User: What chemical problem does this site pose for a nanobody?

Model: The target, a bacterial hemerythrin domain-containing protein, offers a mostly helical surface where acidic side chains lie among nonpolar ones. A binder must cover the nonpolar groups without stranding charges away from water. The structures and binding effects discussed here are all predicted, and none is measured.

User: Here are the sequences, numbered sequentially rather than by an antibody scheme.

Target: MKRERYLRDLSSEHHQALGLAREISTRVAEAVNFPALCDRVRSVFTTELTPHFVFEEQVILPELARLGESELVARTLKEHRQLRELVARLDENSALDEFAQLLKAHVRFEERTLFAVCQERFDAQAIAAIEKRSTQN

Starting nanobody: QVQLQESGGGLVQAGGSLRLSCAVSGITFSDYAMYWYRQAPGKQRELVAIIYTFGGTFYADSAKGRFTISRDNTKNTVYLQMDNLKPEDTAVYYCNARGYGGNYWGQGTQVTVSS

Co-folded model of the target and the binder:
Amino acid sequence: MKRERYLRDLSSEHHQALGLAREISTRVAEAVNFPALCDRVRSVFTTELTPHFVFEEQVILPELARLGESELVARTLKEHRQLRELVARLDENSALDEFAQLLKAHVRFEERTLFAVCQERFDAQAIAAIEKRSTQN
Amino acid sequence: QVQLQESGGGLVQAGGSLRLSCAVSGITFSDYAMYWYRQAPGKQRELVAIIYTFGGTFYADSAKGRFTISRDNTKNTVYLQMDNLKPEDTAVYYCNARGYGGNYWGQGTQVTVSS
Repeated sequence: MKRERYLRDLSSEHHQALGLAREISTRVAEAVNFPALCDRVRSVFTTELTPHFVFEEQVILPELARLGESELVARTLKEHRQLRELVARLDENSALDEFAQLLKAHVRFEERTLFAVCQERFDAQAIAAIEKRSTQN
Repeated sequence: QVQLQESGGGLVQAGGSLRLSCAVSGITFSDYAMYWYRQAPGKQRELVAIIYTFGGTFYADSAKGRFTISRDNTKNTVYLQMDNLKPEDTAVYYCNARGYGGNYWGQGTQVTVSS
């Protein structure tokens, strides 16, 4: 299935996020440089994942909510919150592994379920609203 | 071989304006979303603005109403117009390109806003 243009940038960011999840899982299995890995994950989360989550929360999810997809919206917000909570405690025992597992599952949910529903349900009005919000200047 | 080169930084008085540019080579520029980040000394790097491949934009709260991101796909360049600059805008500004082919960063350009 070809990804619609308004979702394509988000899908490319998902590809990068899967790379991070693989890196975390590998480094945790090696049990080496744990503090450095935590610092790297915090950095990527702040600079790359947070903007991704904010765009979804401010642009994509409101349109899904308007269309009555409240369960998908609630799940997305819950998983974003869980990832934020895990990042806040990466120094704790299994938090890095939990973060990697949840990040991978979350990306799969968005690609396979959330974005598929977007492509099925968004009409020209919804897409125009997304594009208008994204081009505020 | 991918190269992102920022320019246009410098010293400016509070209330002034600067226009940053980031020239990109070694990728198909139109396939990449472009980002501006900044990092002040002792602080974490933070998002300033995004311009997506479809032309849509997003601004951090600190940038809304003062900064404008734009891109010229014929020149492989992204811009950040910064108006009404404040001392708290002082930072190194980085451009970043993200797409399926990779995630690439420039080396940054210093912006210093004096009071």

Weaker or stronger: the binder with T53->D in CDR2?

Model: Much weaker, by prediction. Binder T53 rests on target D9 and hydrogen-bonds to it, while its backbone bonds to target R5 and D9. The variant has no reliable pose, but aspartate plausibly replaces a hydrogen-bond donor with a charge that repels D9.

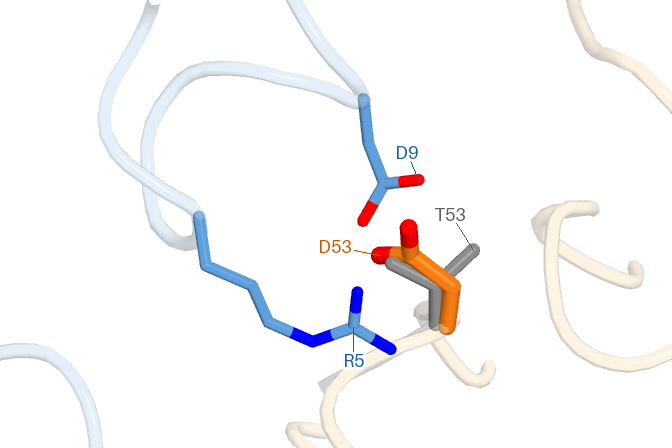
T53->D overlaid on the earlier pose near target R5 and D9, with the old side chain gray, the new one orange and target residues blue. Throughout, dashed lines are the polar contacts of just the one model drawn; the discussion ignores those that don't recur across predictions.

User: In the computational model, does F54->N in CDR2 tighten or loosen the complex?

Model: It loosens the complex. The phenylalanine lies against target R5, Y6 and S134, whereas asparagine only grazes R5, D9 and E131. The small amide probably covers too little surface.

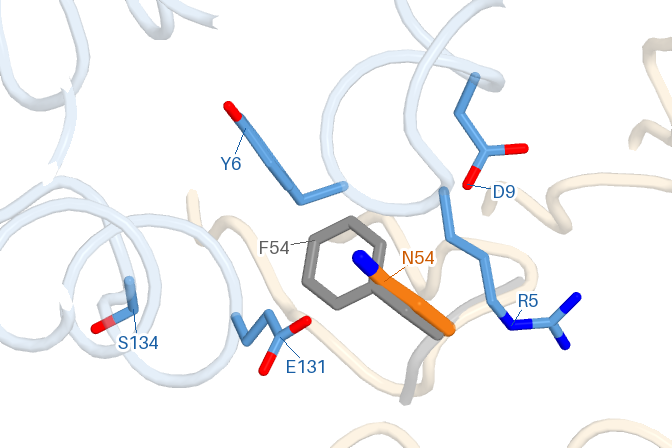
F54->N among target R5, Y6, D9, E131 and S134.

User: Would T53->V be a step backward?

Model: Yes, predicted binding worsens sharply, and no trustworthy pose emerges. Valine is threonine's size but has a methyl in place of the hydroxyl, which suggests that the hydrogen bond to target D9 matters beyond shape.

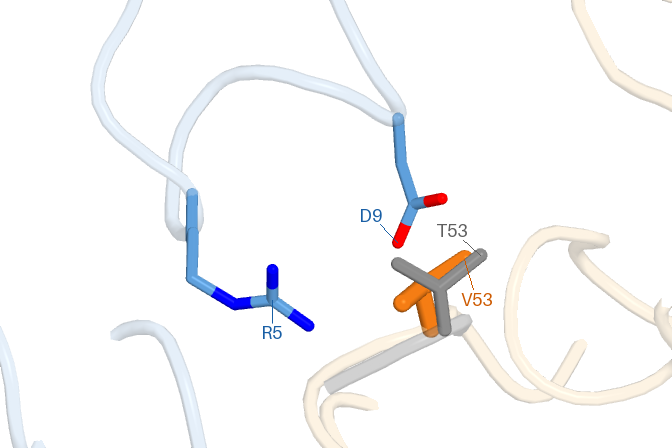
T53->V beside target R5 and D9.

User: Weaker or stronger with T53->E?

Model: Far weaker in the model, again without a dependable pose. Like aspartate and valine, glutamate lacks the hydroxyl that can donate to target D9, their likely shared problem.

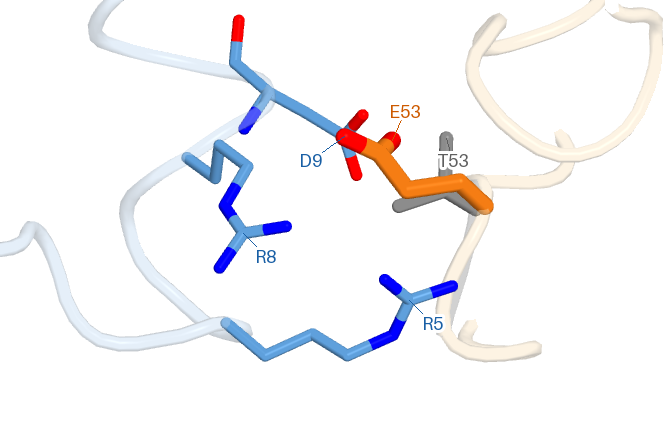
T53->E overlaid on the earlier pose near target R5, R8 and D9.

User: Does T57->V in CDR2 tighten or loosen the modelled complex?

Model: It tightens it, and this becomes the current lead. Valine keeps threonine's backbone-to-backbone hydrogen bond with target S134 and adds packing against T135, while binder Y59 gains a backbone bond to target N137. Here the extra methyl seems more useful than a hydroxyl.

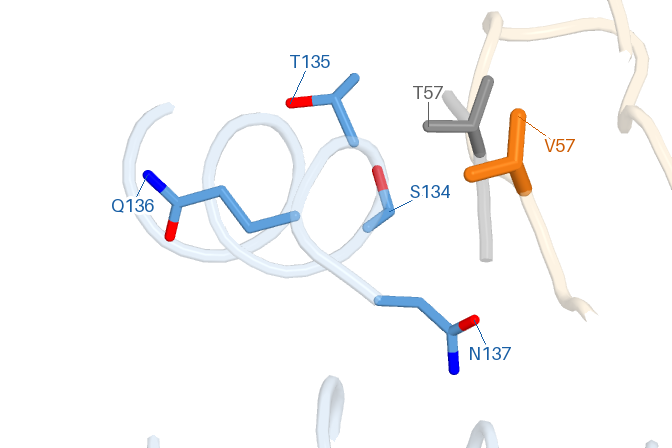
T57->V alongside target S134, T135, Q136 and N137.

User: Would Y35->W in CDR1 set the binder back?

Model: No, it is a predicted step forward and joins V57 in the current lead. Tyrosine's hydrogen bond to target E13 gives way to tryptophan packing against E13 and E48. Binder I50 gains contact with target P51, though binder Y59 loses its new bond. The broader ring may repay those lost bonds by covering more surface.

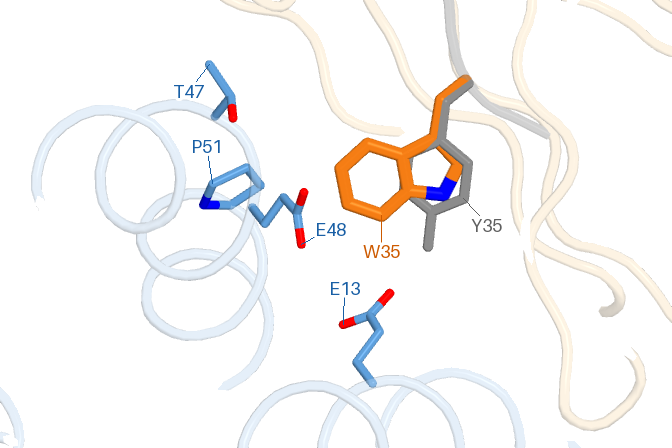
Y35->W near target E13, T47, E48 and P51.

User: Weaker or stronger with F54->P?

Model: The prediction is much weaker. In the current lead the ring contacts target R5, Y6, F55 and S134, but proline meets only E131. Binder V57 shifts its backbone bond from target S134 to T135, and binder F58 and K64 pick up target N137 and Q136. Proline probably both vacates the ring's space and distorts the loop.

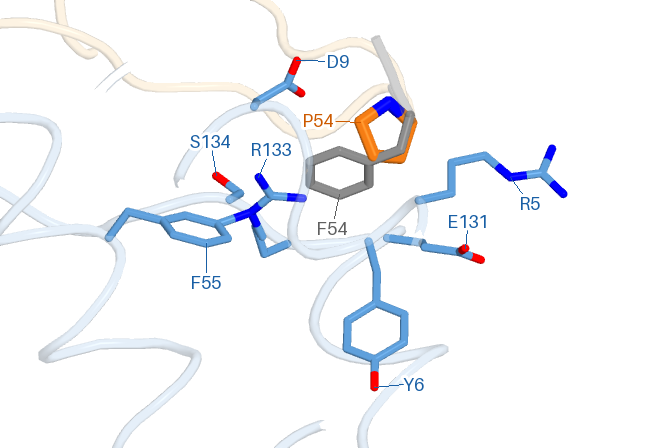
F54->P with target R5, Y6, D9, F55, E131, R133 and S134.

User: In the model, does R98->N in CDR3 tighten or loosen things?

Model: It loosens the complex. Arginine lies against target E48 and forms a salt bridge with it. The shorter, neutral asparagine hydrogen-bonds to target S12 instead, apparently a poor exchange for the charge pair.

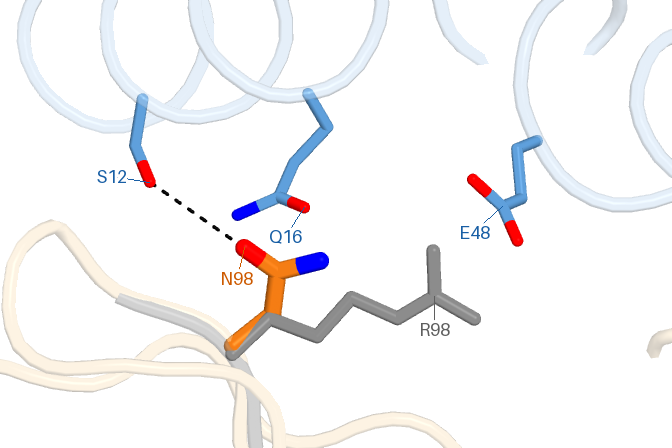
R98->N near target S12, Q16 and E48.

User: Would A33->N in CDR1 be a step backward?

Model: Yes, a large one by prediction. Alanine just brushes target D9, while asparagine presses against it and hydrogen-bonds to its backbone. These added contacts do not explain the loss, though crowding at D9 is possible.

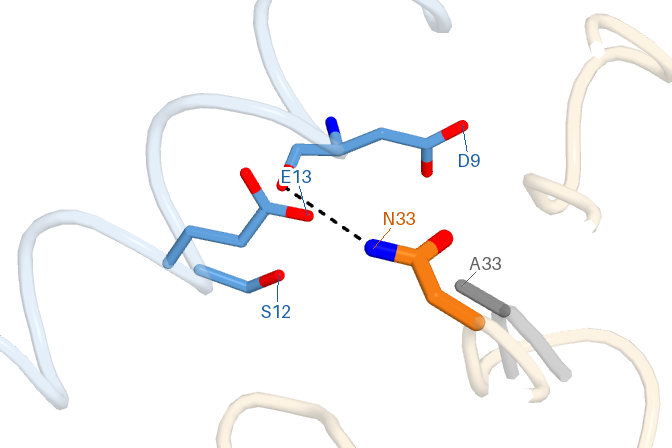
A33->N beside target D9, S12 and E13.

User: Weaker or stronger with F58->P in CDR2?

Model: Neither, in the model, so the current lead stays. Phenylalanine covers target P51 and V54, while proline meets target F55. Binder I50 loses target P51, and binder G99 gains a backbone bond to target Q16. The changes may cancel out.

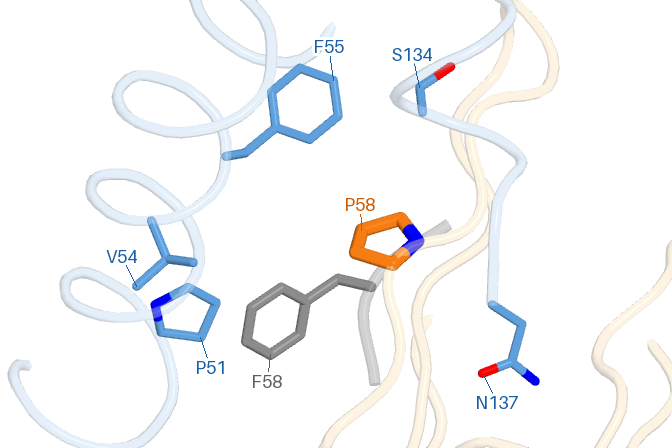
F58->P with target P51, V54, F55, S134 and N137.

User: Does G56->L in CDR2 tighten or loosen the computed complex?

Model: It loosens it. Glycine hardly reaches target S134, whereas leucine contacts target F55, E131 and S134. However, binder F54 trades target F55 and S134 for E131, and binder V57 loses its backbone bond to S134. Leucine seems to add too little to offset disturbing its neighbours.

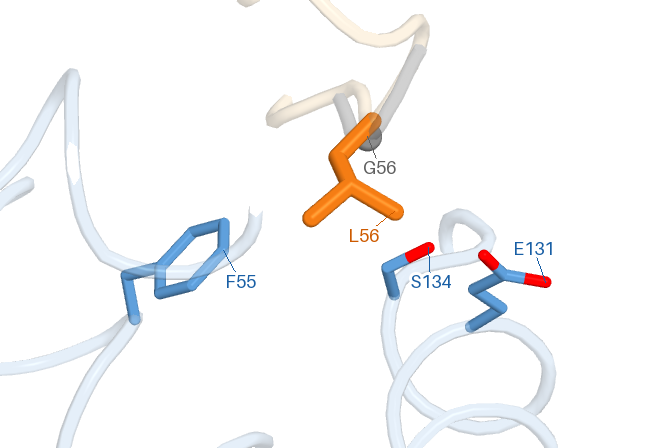
G56->L against target F55, E131 and S134.

User: Would Y100->H in CDR3 be a step backward?

Model: No, more like standing still in the predictions, and it is not kept. Both rings rest on target S11 and S12. Tyrosine's hydrogen bond to the S12 backbone disappears, but binder G99 gains a backbone bond to that residue, perhaps compensating.

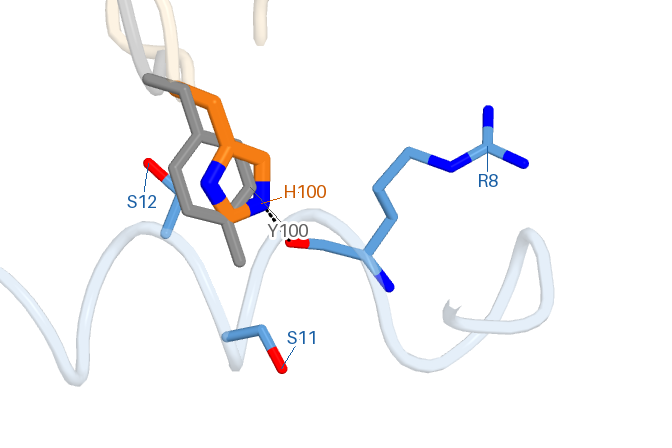
Y100->H near target R8, S11 and S12.

User: Weaker or stronger with N103->H in CDR3?

Model: Neither, as computed. Asparagine skims target Q16 and histidine packs against it, but this contact appears to add little. The current lead keeps N103.

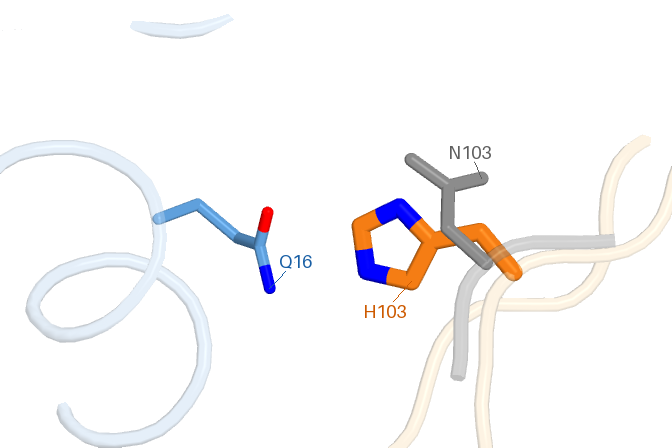
N103->H beside target Q16.

User: Does G55->R in CDR2 tighten or loosen the modelled complex?

Model: It loosens it. Glycine and arginine each make only glancing contact with target T135, so the contacts leave the loss unexplained.

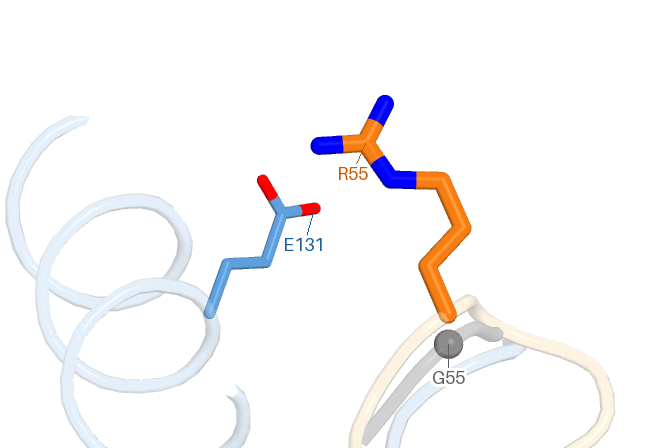
G55->R shown with target E131.

User: Would G56->F be a step backward?

Model: No, the model shows a step forward, and it enters the current lead. Where glycine only grazes target S134, the ring spans target V54, F55, V59, S134 and N137. Binder Y52 gains packing and a hydrogen bond with target E13, and binder F54 trades target F55 for I130. Binder L47 loses target P51, and binder V57 loses its S134 bond, as it does with leucine at 56. The ring probably outweighs that cost by reaching nonpolar V54 and V59 on the target, which leucine misses.

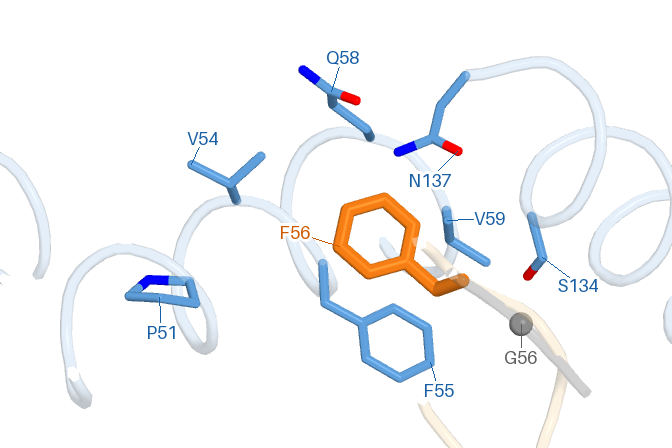
G56->F among target P51, V54, F55, Q58, V59, S134 and N137.

User: Weaker or stronger with F54->D?

Model: Far weaker, by prediction. The ring now contacts target R5, Y6, I130, E131 and S134. Aspartate touches target F55 and hydrogen-bonds to S134, but brings its negative charge close to target D9. Lost coverage is the likely fault it shares with asparagine and proline, with repulsion added.

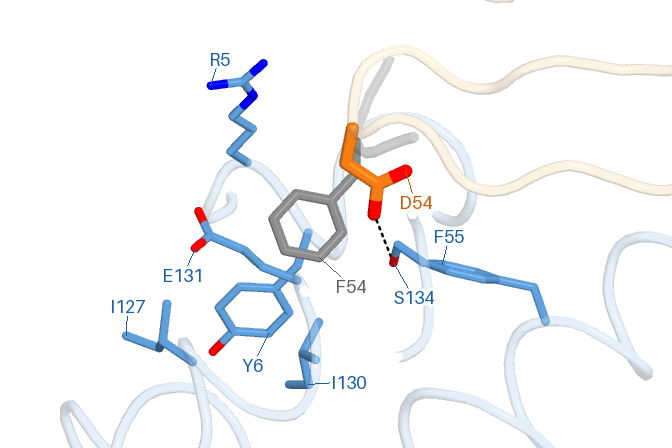
F54->D with target R5, Y6, F55, I127, I130, E131 and S134.

User: In the model, does G55->T tighten or loosen the complex?

Model: Neither, so it is not carried forward. Glycine scarcely meets target S134, while threonine hydrogen-bonds to it and rests on T135. Binder F56 swaps packing on S134 for a backbone bond, and binder F54 and Y100 gain target F55 and H15, respectively. The extra contacts bring no evident benefit.

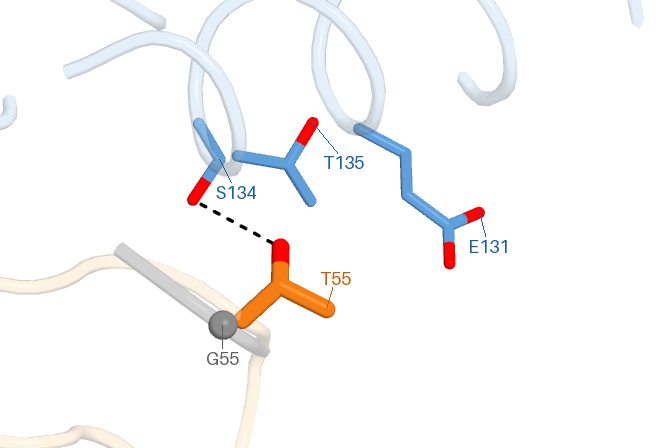
G55->T near target E131, S134 and T135.

User: Would G99->N in CDR3 set the binder back?

Model: No, predicted binding stays about level, and glycine remains. Either residue only brushes target S12, so the amide apparently finds little to do.

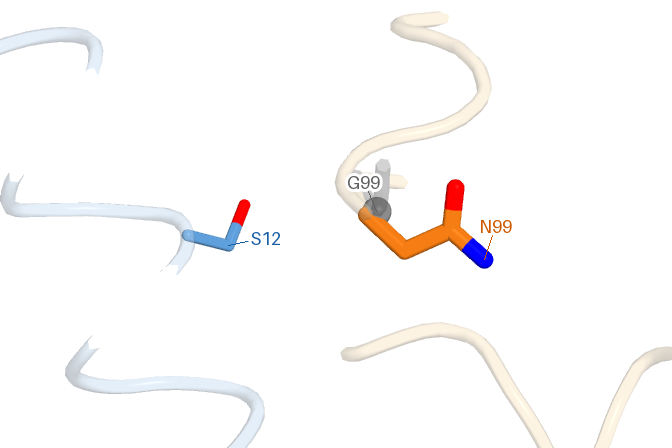
G99->N beside target S12.

User: Which design is best overall?

Model: The one carrying Y35->W/G56->F/T57->V. Its predicted binding is far better than the starting nanobody's, and its interface is modelled with confidence.

Final nanobody: QVQLQESGGGLVQAGGSLRLSCAVSGITFSDYAMWWYRQAPGKQRELVAIIYTFGFVFYADSAKGRFTISRDNTKNTVYLQMDNLKPEDTAVYYCNARGYGGNYWGQGTQVTVSS

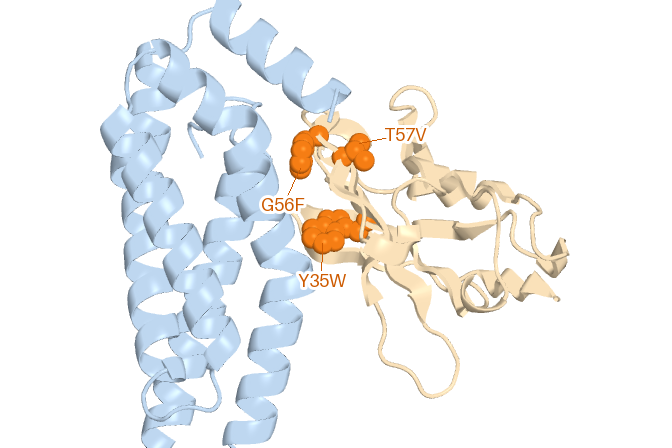
The final complex, with the target pale blue, the binder pale orange and the side chains that differ from the start as orange spheres.

User: What does this target want from a binder?

Model: The predictions favor an interface centred on CDR2. Binder position 53 calls for threonine, whose hydroxyl can bond to target D9, next to binder Y52 bonding to target E13. Position 54 favors phenylalanine against target R5, Y6 and I130, and position 56 another phenylalanine across target V54, F55 and V59. Valine is preferred over threonine at 57. Outside that loop, the model favors tryptophan at 35 lying on target E48 and arginine at 98 pairing with its charge. Binder positions 58, 99, 100 and 103 tolerate the one mutation tried at each.

The predictions argue against acidic side chains near target D9, and against giving up the hydroxyl at binder 53 or the ring at 54. They also disfavor asparagine at 33 or 98, arginine at 55 and leucine at 56. An added contact alone is no guarantee, since the predicted gains all come from extending nonpolar surface while T53, F54 and R98 stay in the binder.